# Designing a minibinder for a phage tail protein

The target is a phage tail protein, or possibly one domain of it: MTATISISEDDLTTALRGFLLSLVDVSDCVLGQENNVPMPEIGTDYIVMTPIDSVATSTNKWVHDGENGQKKTNRNSQWRCQIDFYGPNAQNNAVIISTMIRDEYAAGWFSSNGSALSPLYSNDPHQTTMINGEQQYEPRWTMDFIGQTNPVITTPQQYMTSANPNAVPVNVQFPPQG

The starting binder is: SEEEKKKQIEELKKQYEQNMKNMLKQLFKVLRILLKKSGPDGEEHAMRIFMYLLEITAKNEFERFMKKLKKILSQ

The predicted pose of the binder on its target:
Amino acid sequence: MTATISISEDDLTTALRGFLLSLVDVSDCVLGQENNVPMPEIGTDYIVMTPIDSVATSTNKWVHDGENGQKKTNRNSQWRCQIDFYGPNAQNNAVIISTMIRDEYAAGWFSSNGSALSPLYSNDPHQTTMINGEQQYEPRWTMDFIGQTNPVITTPQQYMTSANPNAVPVNVQFPPQG
Amino acid sequence: SEEEKKKQIEELKKQYEQNMKNMLKQLFKVLRILLKKSGPDGEEHAMRIFMYLLEITAKNEFERFMKKLKKILSQ
């Protein structure tokens, strides 16, 4: 018996990548893995996305699906992803993205193209320092994207309770609560 | 040397001009995107976003240029 989830982190990063590429002209927009930051190409603009966390924003809501013997739980959450900008236009690209995240363009874009994720806000971009593989400081511009997601977790629900022969439910098609 | 400073300043000016051109290309792309999604009311909104971004990014580019120039002149 295996629980499933309707929205993966890959869905979220795919949606964010599409949004970023809709607004800025960069050579690539990639995931930052926990062990490496990709090397920027000299003279090109470049983006790295790094998912940070996902935090539930409310208590779970229960949706019962008696027709399929399943329990569905909405897990309304805020998802945070760090965005790092490299290249000669890094600062300006960060300004464009942080400005447009709060604009209705972003809400429209995600609803049409990446509905798993809804934009909420970002912090202001700031310059950070990263040490590359040769222990050199490399300037970059960093901001966080915060969005809303509502994944549905589906679990199998067991309705096979011990039958009391004298108390068999009349409507066995309607599973019991809980 | 004076000749090295002059060479550094010339390179800095060339870099600044290129950065300004690239910035304007990006901002016009944003403007085109906003205009494609706009009805009549959206043209005013697109121009407000464009002018806001232009003001901030041009200020950022000029400040970076001046910081580097001051460093060269203080050598």

All structures and binding outcomes here are computed predictions, with no affinity measurements behind them.

## Contacts along the two binder helices

What does L34F + I56Q do, given that the binder's Leu34 rests against target Met100 and its Ile56 against target Val95? The pair is predicted to impair binding, so the starting design remains the parent, the design on which the next variant is built. Phe34 reaches target Met100, Asp103 and Tyr105, but binder Lys37 loses Tyr105 and Gln56 only grazes Val95. Those losses may outweigh the ring's wider reach.

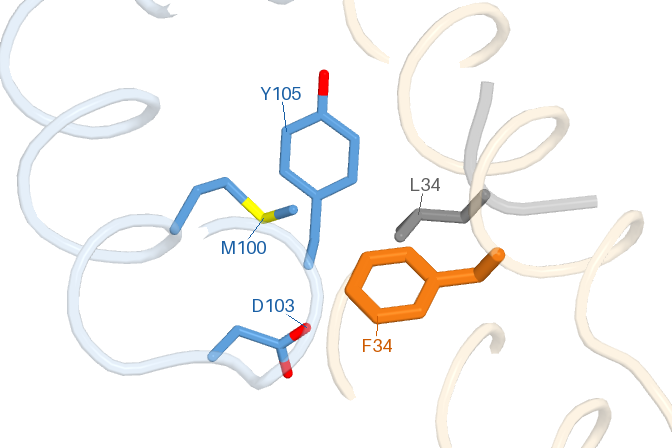
L34F beside target Met100, Asp103 and Tyr105, with the old side chain in gray, the new one in orange and target residues in blue. Only one of the repeated predictions is pictured each time, with dashes for its possible hydrogen bonds; the text counts only contacts that most of the models share.

How does the binder fare with I33L + I56V, which replaces the isoleucines lying against target Tyr105 and Val95, respectively? This variant is expected to enhance affinity and becomes the parent. Leu33 and Val56 keep the same partners, while hydrogen bonds from binder Gln26 and Arg64 move to the target backbone at Leu23 and Pro88. One or both new side chains may fit more comfortably while staying nonpolar.

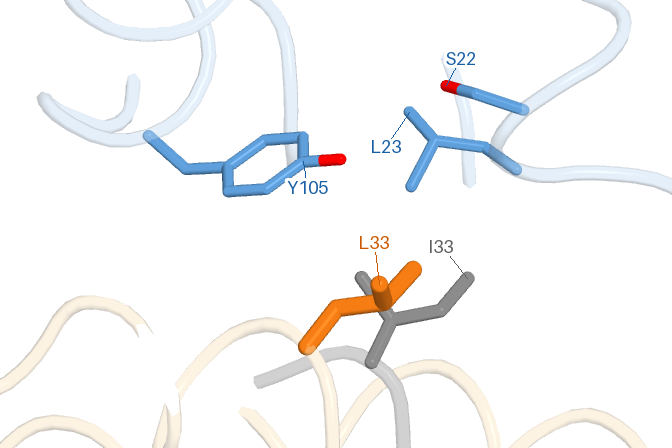
I33L near target Ser22, Leu23 and Tyr105.

Binder Glu61 hydrogen-bonds to target Asn92, whereas binder Lys70 has no lasting target contact, so what follows from E61I + K70E? The combination is computed to be favorable, and both changes carry forward. Ile61 merely brushes Asn92, and Glu70 stays out of the interface. The hydrogen bond appears dispensable, but the contacts do not explain the gain.

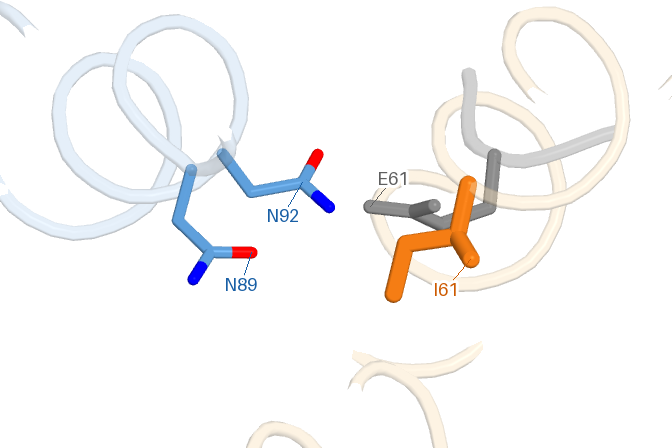
E61I near target Asn89 and Asn92.

## The target surface from Val95 to Tyr105

What happens with I49N + V56W, where binder Ile49 lightly touches target Thr99, Met100 and Asp103, and binder Val56 sits on Val95? The variant is predicted to bind far worse and is set aside. It has no reliable modelled placement, so its contacts are unknown. Tryptophan may crowd the Val95 site, or asparagine may remove useful nonpolar surface.

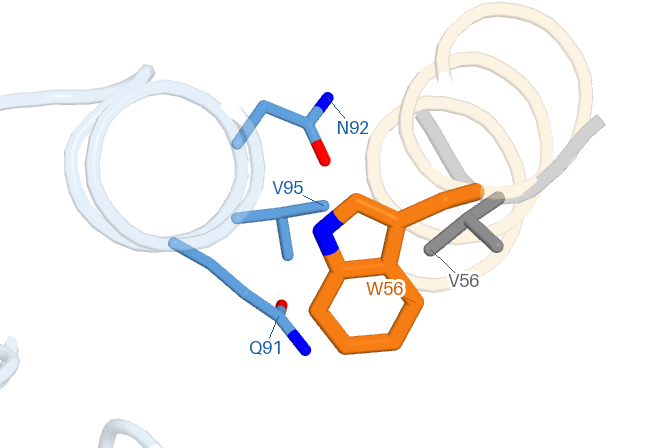
V56W overlaid on the parent's pose, with target Gln91, Asn92 and Val95.

And what of L33K + I49S, which puts polar groups in place of binder Leu33, on target Tyr105, and the lightly engaged Ile49? These changes are expected to reduce affinity sharply, so the parent stays. Lys33 leaves Tyr105 to hydrogen-bond with the backbone of target Ser22, and Ser49 bonds to target Asp103. Polar groups must give up water to form such bonds, which may make them poor compensation for lost hydrophobic packing.

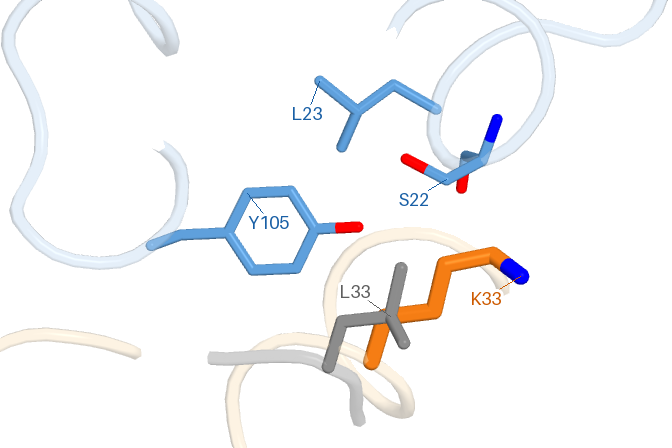
L33K with target Ser22, Leu23 and Tyr105.

Binder Tyr52 leans on target Thr99, and its neighbor Leu53 spans target Val95, Ile96 and Thr99; how does Y52H + L53Q compare? It is computed to be strongly unfavorable and is dropped. No dependable bound arrangement emerges. Polar glutamine plausibly suits this largely nonpolar patch poorly, although the smaller ring at position 52 could also contribute.

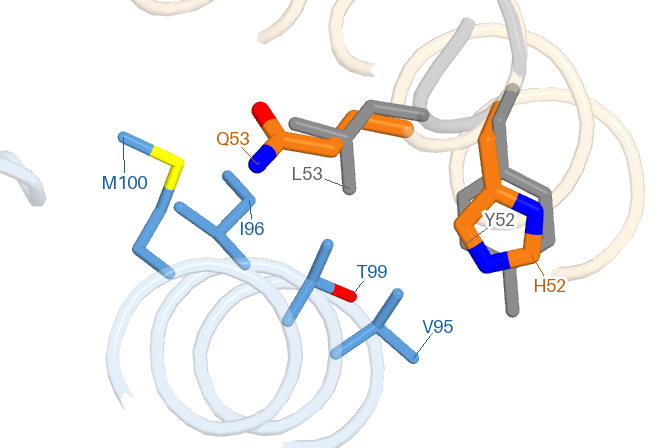
Y52H + L53Q overlaid on the parent's pose, with target Val95, Ile96, Thr99 and Met100.

What comes of K37W + H45K, when binder Lys37 lies against target Tyr105 and binder His45 touches and hydrogen-bonds to target Asp103? Predicted binding is much worse, and neither change is kept. Trp37 contacts target Tyr105 and Gly108, and Lys45 forms a salt bridge with Asp103, yet binder Leu33 and Leu34 both lose Tyr105. The large indole may gain its contacts at their expense.

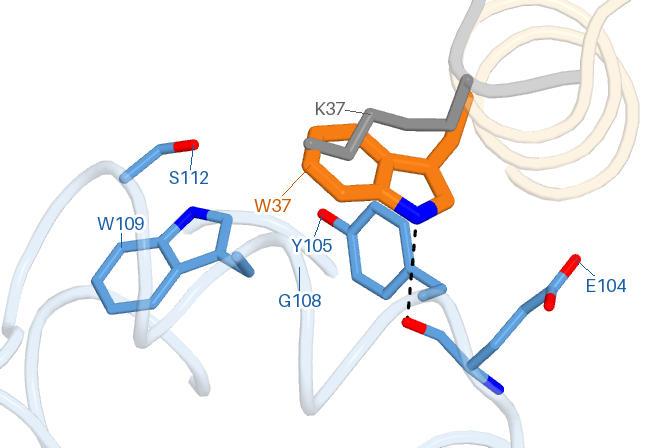
K37W among target Glu104, Tyr105, Gly108 and Trp109.

How about K37H + S38Y, changing that same lysine on Tyr105 along with binder Ser38, which has no regular target partner? This pair is predicted to improve binding and gives the next parent. His37 retains Tyr105 and adds a hydrogen bond to target Glu104, while Tyr38 rests against target Asp103 and hydrogen-bonds to it. The likely benefit is that polar contacts are added while existing packing survives.

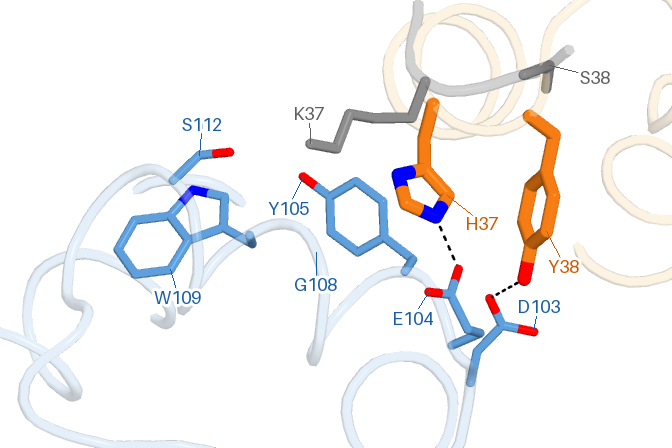
K37H + S38Y with target Asp103, Glu104, Tyr105 and nearby residues.

With binder His37 now engaging target Glu104 and Tyr105, and binder Leu53 still covering Val95, Ile96 and Thr99, what does H37L + L53Q do? It is expected to reduce affinity greatly, leaving the parent in place. The variant cannot be positioned with confidence. Both variants containing Gln53 behave this way, which casts suspicion on it, though Leu37 also lacks histidine's hydrogen-bonding side chain.

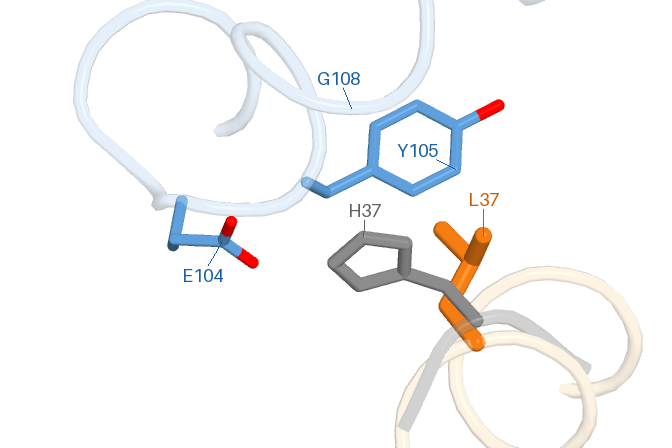
H37L overlaid on the parent's pose, with target Glu104, Tyr105 and Gly108.

## Around target Gln91 and Asn92

Where does M23S + V56F lead, given that binder Met23 touches target Asn92 and binder Val56 touches target Val95? The result is computed to be unfavorable, and the parent is retained. Ser23 makes no consistent contact, Phe56 still meets Val95, and binder Thr57 loses its backbone hydrogen bond to Asn92. Either shortening residue 23 or enlarging residue 56 could loosen the fit there.

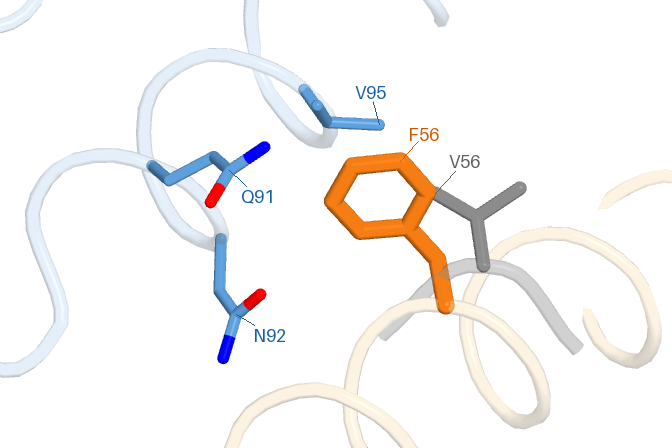
V56F beside target Gln91, Asn92 and Val95.

Binder Asn60 hydrogen-bonds to target Gln91 and Asn92, while binder Arg64 skims target Pro88 and Asn89; what is the effect of N60H + R64Y? Predicted affinity is about the same, and the parent stands. His60 preserves both hydrogen bonds, Tyr64 settles against Pro88, and binder Asn19 and Gln26 gain bonds to target Asn89 and Asn93. This edge seems tolerant, with extra contacts bringing no clear benefit.

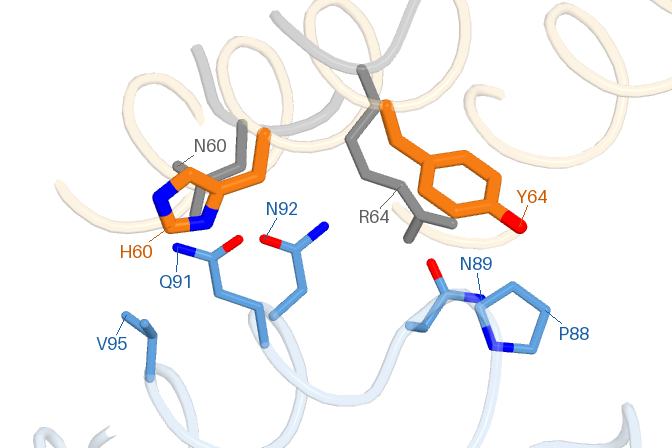
N60H + R64Y with target Pro88, Asn89, Gln91 and Asn92.

## Around target Asp103 and Tyr105

What if L33W + H45N replaces the binder's leucine on target Tyr105 and its histidine bonded to target Asp103? The changes are predicted to impair binding severely and are discarded. Trp33 reaches target Tyr105 and Trp109, but Asn45 loses contact, binder Leu34 leaves Tyr105 and binder Leu53 leaves Ile96. The bulky ring may shift the binder, and the missing Asp103 bond may add to the cost.

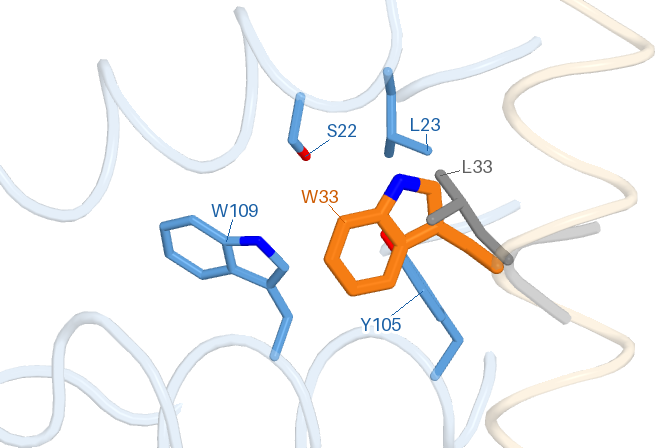
L33W among target Ser22, Leu23, Tyr105 and Trp109.

Binder Tyr38 and Ile49 both now lie against target Asp103, the tyrosine also hydrogen-bonding to it, so how does Y38H + I49R fare? This variant is predicted to bind much worse and is not adopted. His38 keeps the hydrogen bond, and Arg49 touches target Thr99 and forms a salt bridge with Asp103, but binder Leu34 loses target Tyr105. All three polar replacements of Ile49 accompany large predicted losses, suggesting a nonpolar preference, though none is tested alone.

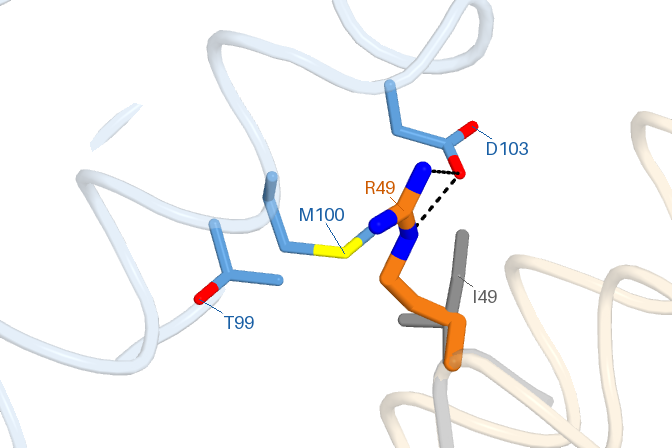
I49R beside target Thr99, Met100 and Asp103.

## Target Ser22 to Asp25 and nearby Ile96

What does Q26V + R64K do, when binder Gln26 bonds to the backbone of target Leu23 and touches Val24, and binder Arg64 only skirts target Pro88 and Asn89? Affinity is expected to stay roughly level, so the parent is unchanged. Val26 makes only glancing contacts, while Lys64 bonds to the Pro88 backbone and binder Lys29 gains contact with Leu23. The gains and losses may cancel.

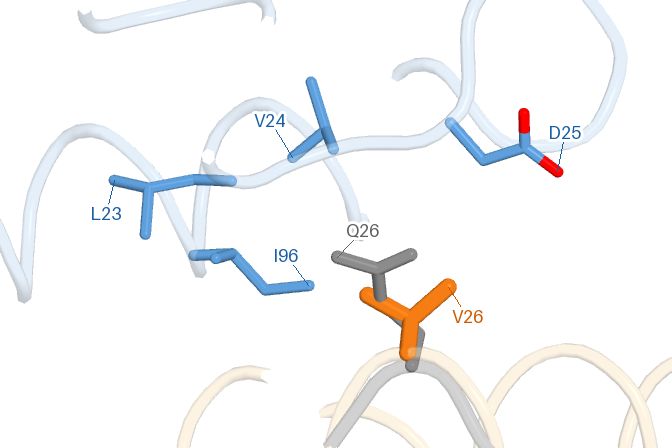
Q26V with target Leu23, Val24, Asp25 and Ile96.

Binder Leu27 presses on target Ile96, and binder Lys29 hydrogen-bonds to the backbone of target Ser22; what happens with L27Y + K29A? The pair is computed to be highly unfavorable and is not carried forward. The modelled complex is too uncertain for its contacts to be read. Tyrosine may be too large beside Ile96, and alanine cannot supply lysine's side-chain hydrogen bond.

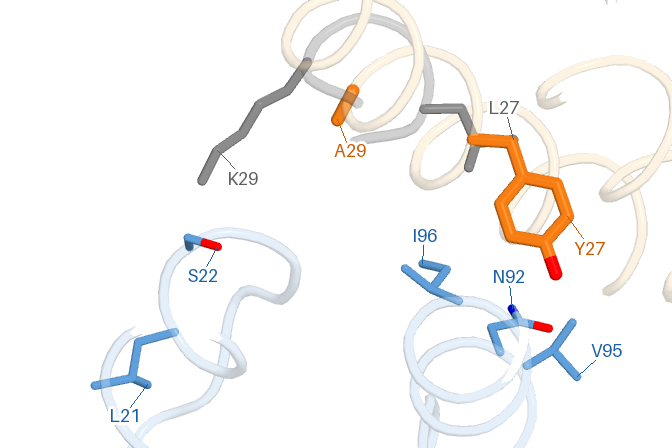
L27Y + K29A overlaid on the parent's pose, with target Leu21, Ser22, Asn92, Val95 and Ile96.

## The interface as a whole

The best design in the series carries I33L + K37H + S38Y + I56V + E61I + K70E and is predicted to bind far better than the start.

Its sequence is: SEEEKKKQIEELKKQYEQNMKNMLKQLFKVLRLLLKHYGPDGEEHAMRIFMYLLEVTAKNIFERFMKKLEKILSQ

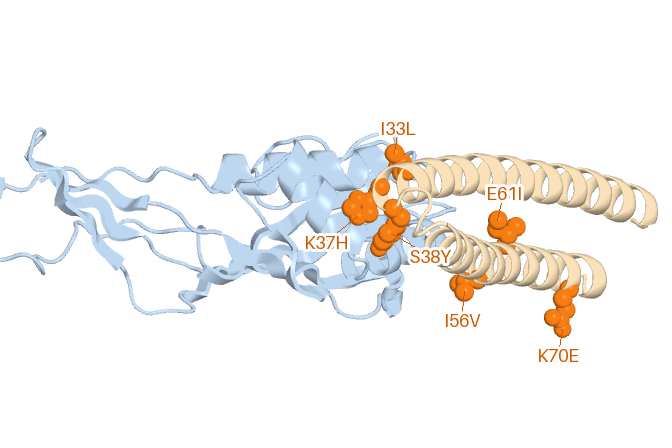
The final complex, with the target in pale blue, the binder in pale orange and side chains that differ from the start as orange spheres.

The predictions favor a binder with a core of moderately sized nonpolar side chains: Leu27, Leu53 and Val56 over the target's Val95 and Ile96 patch, and Val30, Leu33 and Leu34 over its Met100 and Tyr105 patch. Binder Ile49 and Tyr52 adjoin this core, against target Asp103 and Thr99. Around it, the predictions favor hydrogen-bonding side chains that leave the packing intact: binder His37 to target Glu104, Tyr38 and His45 to Asp103, and Asn60 to Gln91 and Asn92. Binder positions 26, 60 and 64 appear to accept alternatives.

Because the changes come in pairs, each position's preference is an inference. Taken together, the predictions argue against bulky aromatics at binder positions 27, 33, 34 and 56, tryptophan at 37, and polar replacements at 33, 49, 53 and 56. They also disfavor gaining a salt bridge to Asp103 while losing leucine packing on Tyr105.